Scientist: The target is a bacterial four helix bundle protein, and the binder is an antibody Fv, numbered sequentially along each chain.

Target: MPDVVTYRDLDAWSQSMDLVEQCYKVTRSFPADERFGLTSQLRRAACSIPSNVAEGHCRRSTAVYANHVSIALGSHGELETSLDIACRLGMLSKAEKLALDLATASVGRLLSGLHRSLENKIARSIPPRR

Starting binder: VH: QVQLVQSGAEVKKPGSSVKVSCKASGGSLGFVNFSWVRQAPGQGLEYLGWIVLVVGTAKYNEKFKGRVTITADKSTSTAYMELSSLRSEDTAVYYCARDLREPGYHYPLAYWGQGTMVTVSS VL: DVVMTQSPLSLPVTLGQPASISCRSSQSLLGSNGNNNLYWFQQRPGQSPRRLIYKASNRASGVPDRFSGSGSGTDFTLKISRVEAEDVGVYYCMQDLDELSTFGQGTKLEIK

Computed backbone of the complex, before any changes:
């Protein structure tokens, strides 16, 4: 089946996977006493993004898919907030903050674009509400 | 552990450009910036700008009015600083430097290259 | 820009005597985490700068205990309890608060 499209073909998935790797690398430099605090929270929020993209892509319903992407967007906001907290606490260098801000912004744009595409597809498939 | 090796000394004429390289070896390269700092003869240290190797995004000291360009080659772990429209007051030793980053510890500009003398004369 | 001002700019000292270098910033370097974003570097004659003190008061690895840093906010001090011959050189304070670091003018320590 040479033309089977998997979630691995999505930029939103592949870039969010790269973001997860970056988050793991950066949090290795966090203080050890954050292991069950901000380190854990940051890693969980990061991992949730590609997980929800993949789950939604595997579902038969476009509306369920869009809902999973919406959950990924929520996790993206949680990740951005956790990164800002880490920055304010002096746990991120300016180079780390710059790299992660660029990566999270790119993932955010891809998630928003994917969500909009799915919502447009839903609108074309369902008659207007009466 | 981290070593920074810079390109050799250069003699340049006013109005020309110079490009200095800084190759890093040893240690983890992670999300660490390469910084460029210069020192005119008998003068203090002046920060030019920095770049994040893995992203390729640079930040500059506005004092140089866009004359400085900092780039990187991730495949060779090398950063570059190019200074254009050279003037005699640009005669200086140009250093690259890198941060030390370990769990719970950060020292900006902890590792310094050997310096590259750039002489601007007619 | 954060302006860093060192005093004195020239510091002749007798071997074995204490030395003190002042650094003042134009705005507070105290971060929300309680750490001061102030760093000291030593540049021996003919050499590249090397790390000395981080976060205002902590000695970098390999720095002798005769060096100490203190201060907070806008006023910082580097002290050498007993100056030795190898301490000759120029000392710089640096702020790392903004996107771009700035250095003090340097203090040249000499044996008189």

Where is the site?

Colleague: It spans two helices and nearby loops. Heavy Phe31 rests against target Gln22, Val26 and Glu96, heavy Trp50 and Val52 cover target Ala95, and heavy Arg101 forms a salt bridge with target Glu96. All structures, and all judgments of whether binding rises, falls or holds, are computed rather than measured. Each variant is built on the best design so far, the reference, and compared with it.

Scientist: After heavy V52I and H106G, does the binder attach better?

Colleague: No, it is predicted to attach far less well. Heavy Val52 originally fits against target Ala95 and Ala99, while heavy His106 grazes target Ser93. The variant has no reliable modelled placement, so contacts cannot explain the loss.

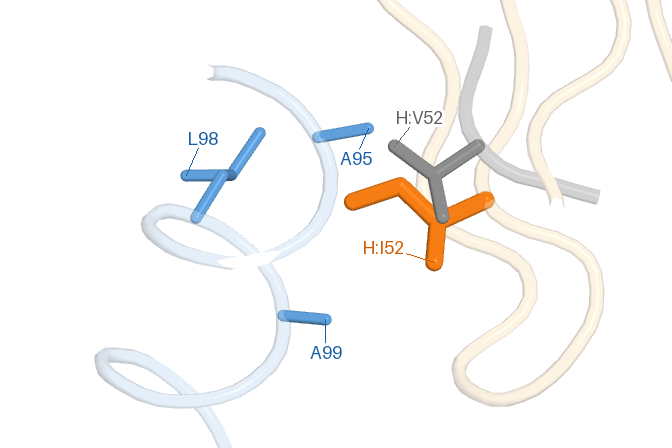
Heavy V52I is shown with target Ala95, Leu98 and Ala99, with the old side chain gray, the new one orange and target residues blue. In every panel, a dashed line is a polar contact in that particular model; a bond that most other predictions lack is treated as absent in the text.

Scientist: Judge the heavy V54D variant: does binding drop?

Colleague: No, predicted binding climbs. The valine has no consistent partner, whereas aspartate lies against target Lys25 and forms a salt bridge with it. A backbone hydrogen bond to target Gln22 also appears. Pairing opposite charges probably helps, and this becomes the reference.

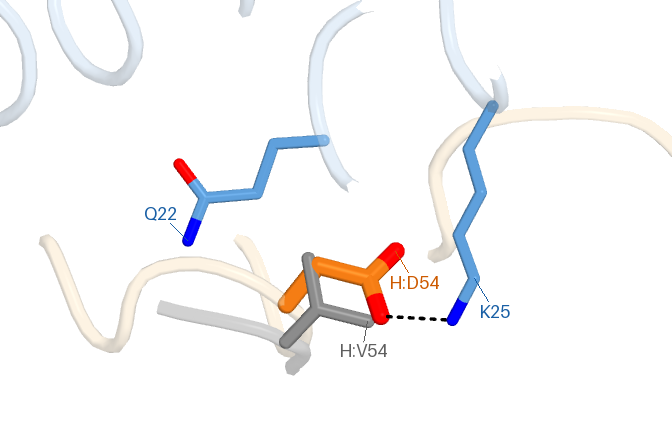
Heavy V54D is shown with target Gln22 and Lys25, with the old binder overlaid on the new pose.

Scientist: True or false: heavy V32N with V55I strengthens binding.

Colleague: True, computed binding improves, and both carry forward. Heavy Ile55 keeps valine's contacts with target Gln22 and Ala99 and adds Leu100 and Ala103. Heavy Asn32 newly brushes target Lys25, while heavy Asp54 loses its backbone hydrogen bond. Fuller hydrophobic packing is a plausible cause, but neither replacement is tested alone.

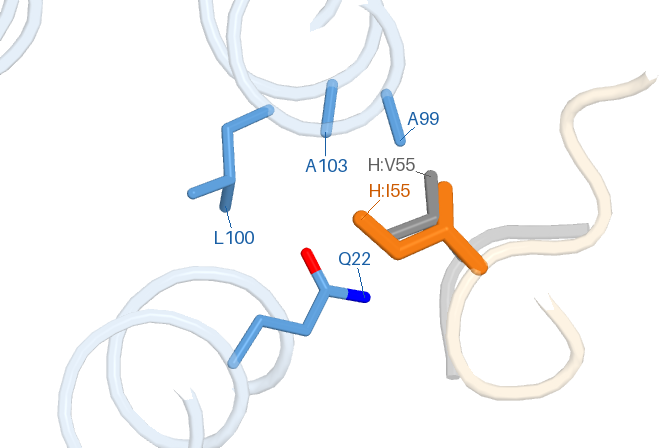
Heavy V55I is shown with target Gln22, Ala99, Leu100 and Ala103.

Scientist: What is the expected effect of heavy F31M with R101Y?

Colleague: They are expected to diminish binding greatly. Heavy Met31 loses phenylalanine's packing across both helices. Heavy Tyr101 gives up arginine's salt bridge to target Glu96 and hydrogen bonds to target Ser29 and the Met91 backbone, meeting target Leu110 and Gly113 in a different pose. Removing both sets of contacts may dislodge the binder.

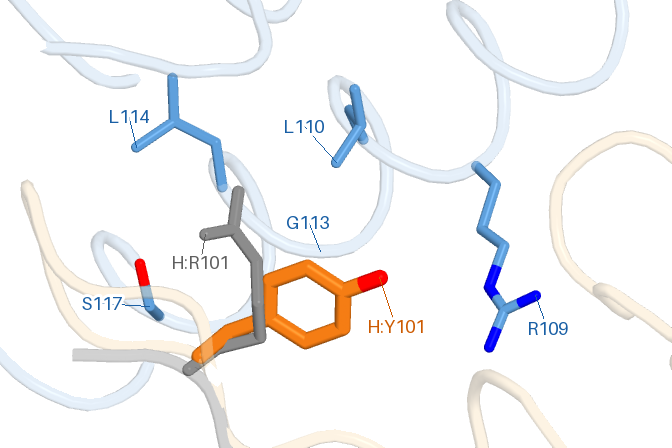
Heavy R101Y is shown with target Arg109, Leu110 and Gly113, with the old binder overlaid on the new pose.

Scientist: What happens to affinity when heavy T57Y is introduced?

Colleague: Predicted affinity falls sharply. Threonine touches target Ala99, and tyrosine adds Leu98 and Leu102, but light Ser32 loses its hydrogen bond to the target Arg88 backbone. The bulky ring may shift the binder, gaining local contact at a cost elsewhere.

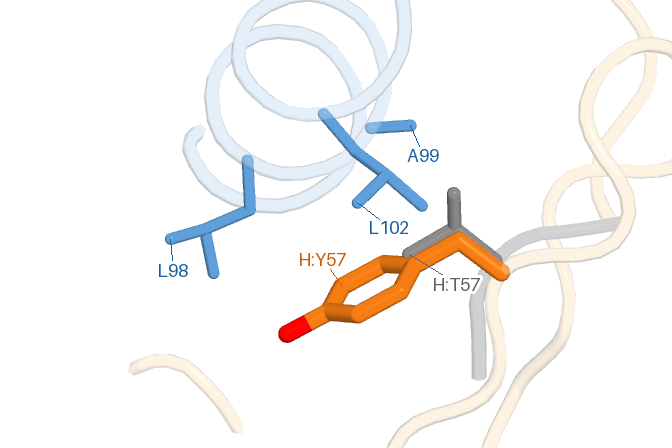
Heavy T57Y is shown with target Leu98, Ala99 and Leu102.

Scientist: Is heavy F31E likely to hurt the interaction?

Colleague: Yes, it is predicted to hurt badly. Phenylalanine spans target Gln22, Lys25, Val26, Glu96 and Leu100, while glutamate keeps only Lys25 and Val26. Heavy Asp54 also loses its salt bridge. A negative charge probably suits this partly hydrophobic patch poorly, especially near target Glu96.

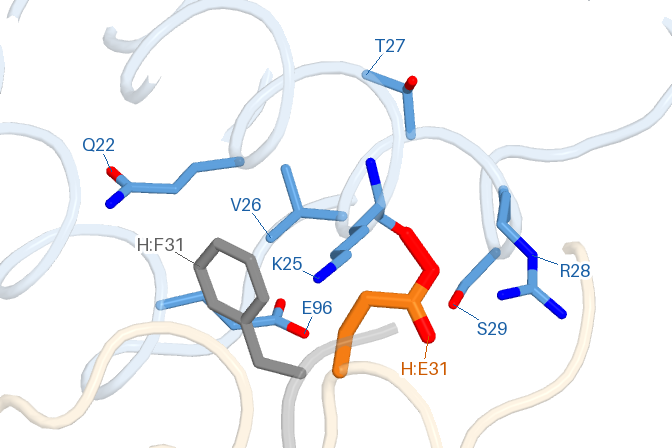
Heavy F31E is shown with target Gln22, Lys25, Val26 and Glu96.

Scientist: Does the binder attach better after heavy I55M?

Colleague: No, it is modelled to attach about as before, so the reference keeps isoleucine. Methionine retains target Gln22, Ala99 and Leu100 and loses Ala103, suggesting that either hydrophobic side chain covers this patch adequately.

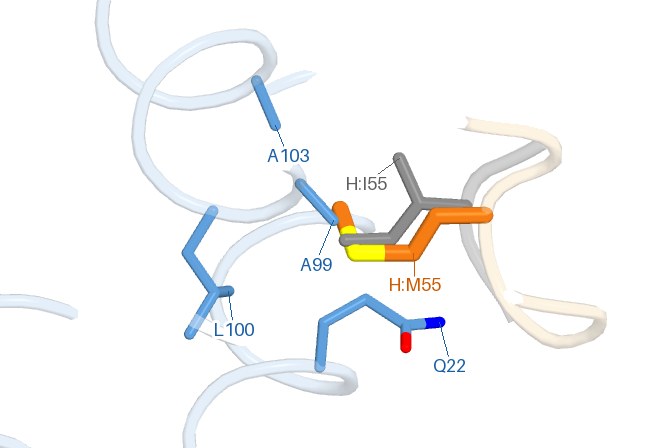
Heavy I55M is shown with target Gln22, Ala99, Leu100 and Ala103.

Scientist: Judge heavy Y105D with light E99I: does binding drop?

Colleague: No, computed binding climbs, and both join the reference. Light Ile99 keeps glutamate's contact with target Leu98 and adds Lys94, whose long hydrocarbon stem may suit a nonpolar neighbour. Heavy position 105 has no stable target contact before or after, and heavy Ile55 loses target Ala103. Either replacement could contribute to the gain.

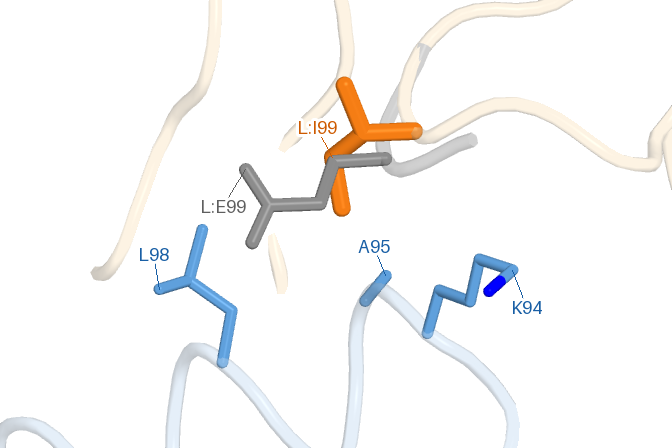
Light E99I is shown with target Lys94, Ala95 and Leu98.

Scientist: True or false: heavy G30L with N32D strengthens binding.

Colleague: False; predicted binding gets much weaker. Heavy Gly30 skims target Lys25, Arg28 and Ser29, but leucine skims only Lys25, and heavy Leu29 loses its packing on the other two. Heavy Asp32 trades a faint contact with target Lys25 for a place near target Glu96. Charge repulsion and a disturbed loop may both matter.

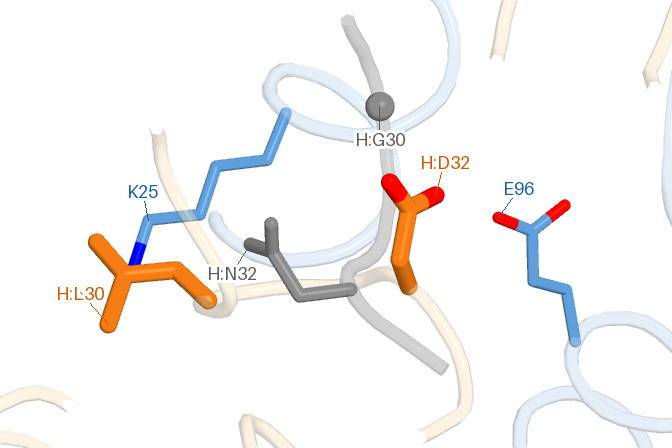
Heavy G30L and N32D are shown with target Lys25 and Glu96, with the old binder overlaid on the new pose.

Scientist: What effect is expected from heavy E102D?

Colleague: Essentially none is expected, and the reference stays. Both acids only graze target Ser29, so shortening the side chain while keeping its charge seems to matter little.

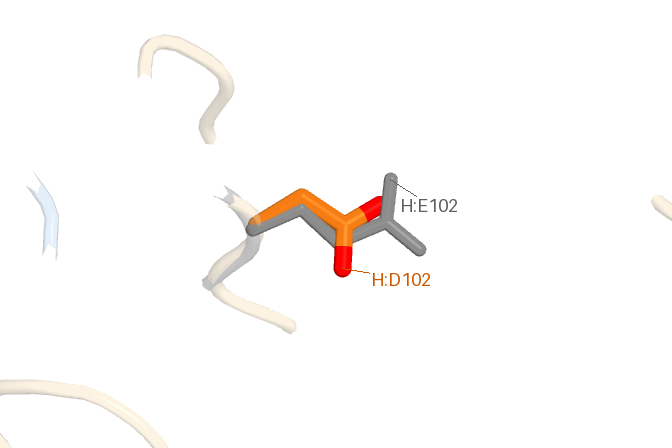
Heavy E102D is shown, with no target residue close enough to draw.

Scientist: What happens to affinity with heavy L29I and F31I?

Colleague: Modelled affinity falls. Heavy Ile29 keeps target Ser29 but loses Arg28, and heavy Ile31 keeps target Val26 and Leu100 but loses Gln22, Lys25 and Glu96. Isoleucine branches close to the backbone, which may limit its reach at either position.

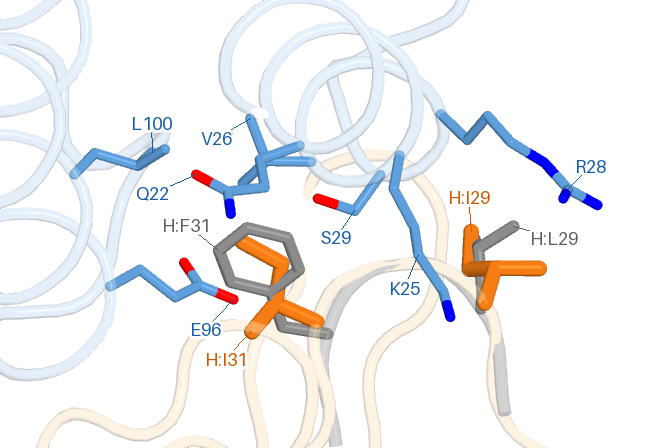
Heavy L29I and F31I are shown with target Val26, Arg28, Ser29 and Leu100.

Scientist: Is heavy F31L with P103V likely to hurt the interaction?

Colleague: No, the predicted interaction stays about the same, and neither is kept. Heavy Leu31 holds target Val26, Glu96 and Leu100 but loses Gln22 and Lys25. Heavy Val103, like proline, lightly touches the stretch around target Phe30. Leucine may preserve enough packing, although the valine could be offsetting a loss.

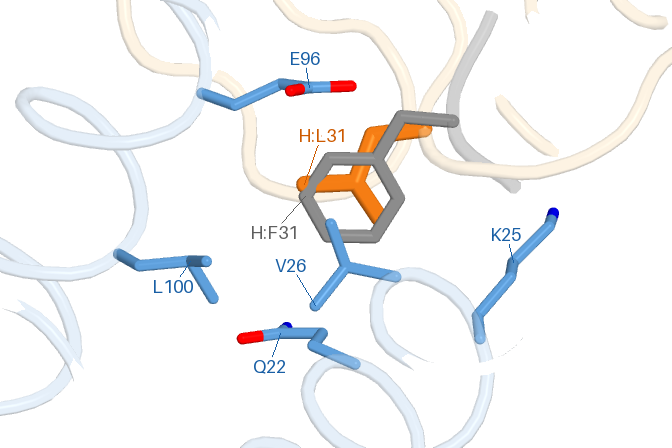
Heavy F31L is shown with target Gln22, Lys25, Val26, Glu96 and Leu100.

Scientist: After heavy F31W and N32Q, does the binder attach better?

Colleague: No, it is predicted to attach far less well. Heavy Trp31 keeps phenylalanine's partners, adding target Ala99 and a hydrogen bond to target Gln22, while heavy Gln32 loses the faint touch on target Lys25. Heavy Leu29, Asp54 and Ile55 all lose some packing. The larger ring may crowd its neighbours, though its effect is not isolated.

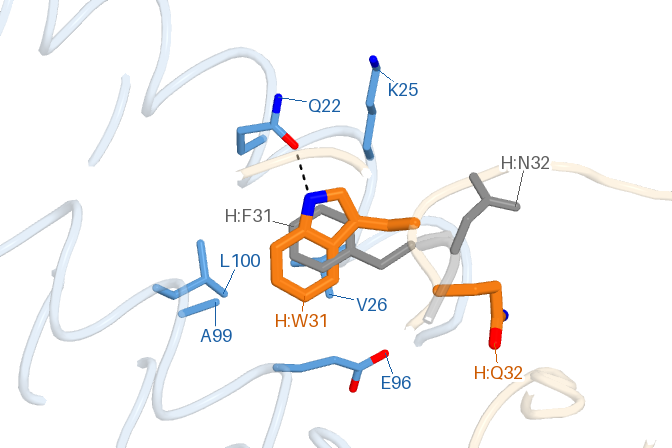
Heavy F31W and N32Q are shown with target Gln22, Lys25, Ala99 and Leu100.

Scientist: Judge the heavy E102G variant: does binding drop?

Colleague: Yes, computed binding drops steeply. Glycine grazes target Ser29 just as glutamate does, so the contacts do not explain it. Since aspartate is tolerated, lost charge or a floppier loop might be responsible.

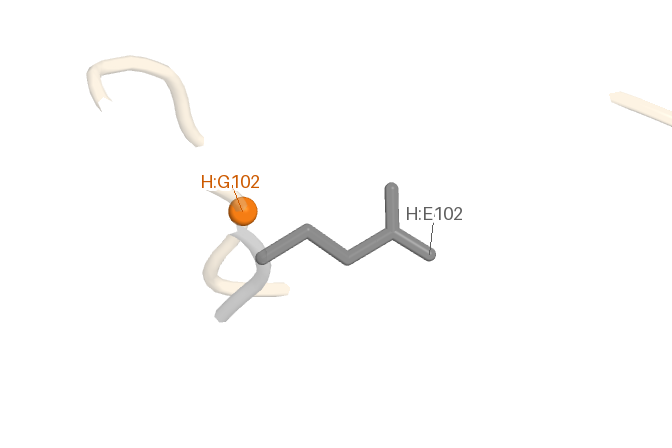
Heavy E102G is shown, with no target residue close enough to draw.

Scientist: True or false: heavy N33T strengthens binding.

Colleague: True, predicted binding improves, making this the reference. Asparagine lightly touches target Ser93, Ala95 and Glu96, and threonine only the latter two. These faint contacts offer no clear explanation.

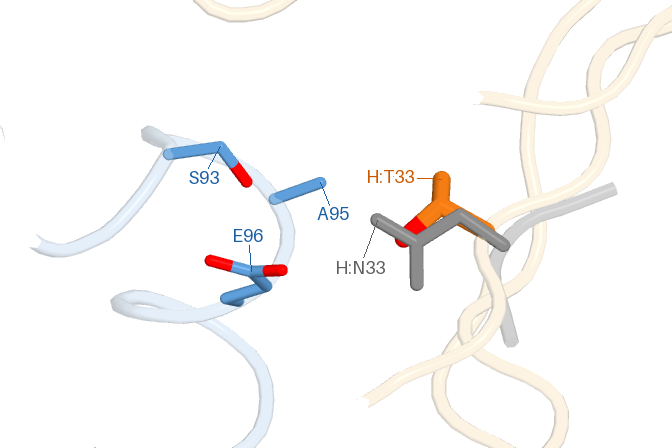
Heavy N33T is shown with target Ser93, Ala95 and Glu96.

Scientist: Which design is best overall?

Colleague: The one carrying heavy V32N, N33T, V54D, V55I and Y105D with light E99I, which is predicted to bind far better than the start.

Its sequence is: VH: QVQLVQSGAEVKKPGSSVKVSCKASGGSLGFNTFSWVRQAPGQGLEYLGWIVLDIGTAKYNEKFKGRVTITADKSTSTAYMELSSLRSEDTAVYYCARDLREPGDHYPLAYWGQGTMVTVSS VL: DVVMTQSPLSLPVTLGQPASISCRSSQSLLGSNGNNNLYWFQQRPGQSPRRLIYKASNRASGVPDRFSGSGSGTDFTLKISRVEAEDVGVYYCMQDLDILSTFGQGTKLEIK

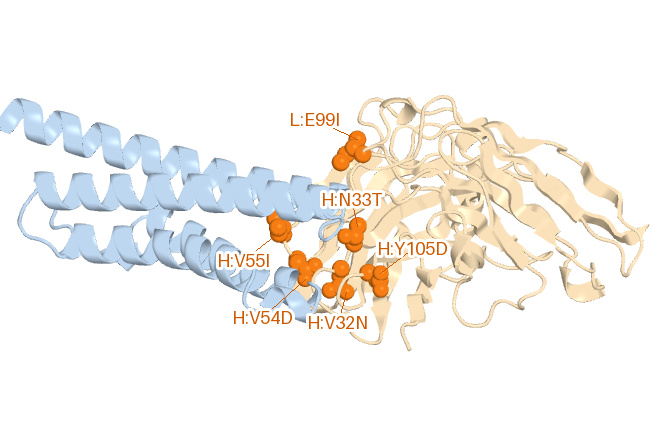
The whole final complex is shown with the target pale blue, the binder pale orange and side chains that differ from the start as orange spheres.

Scientist: What does this target want from a binder?

Colleague: The predictions favor well-fitted hydrophobic side chains across its helices: heavy Phe31 on target Val26 and Leu100, heavy Trp50 and Val52 around target Ala95, isoleucine or methionine at heavy 55 on target Ala99 and Leu100, and light Ile99 on target Lys94 and Leu98. They also favor complementary charges, with heavy Asp54 facing target Lys25 and heavy Arg101 facing target Glu96. At the edges, heavy Gly104 and light Ser32 hydrogen bond to the target backbone. Threonine is preferred at heavy 33 and 57, and an acid over glycine at heavy 102.

They argue against glutamate at heavy 31 and tyrosine at heavy 57. Less certainly, because these come in paired replacements, they disfavor tryptophan at heavy 31, aspartate at heavy 32 and losing heavy Arg101. Above all, they suggest avoiding bulk that gains local contact while disturbing the rest of the interface.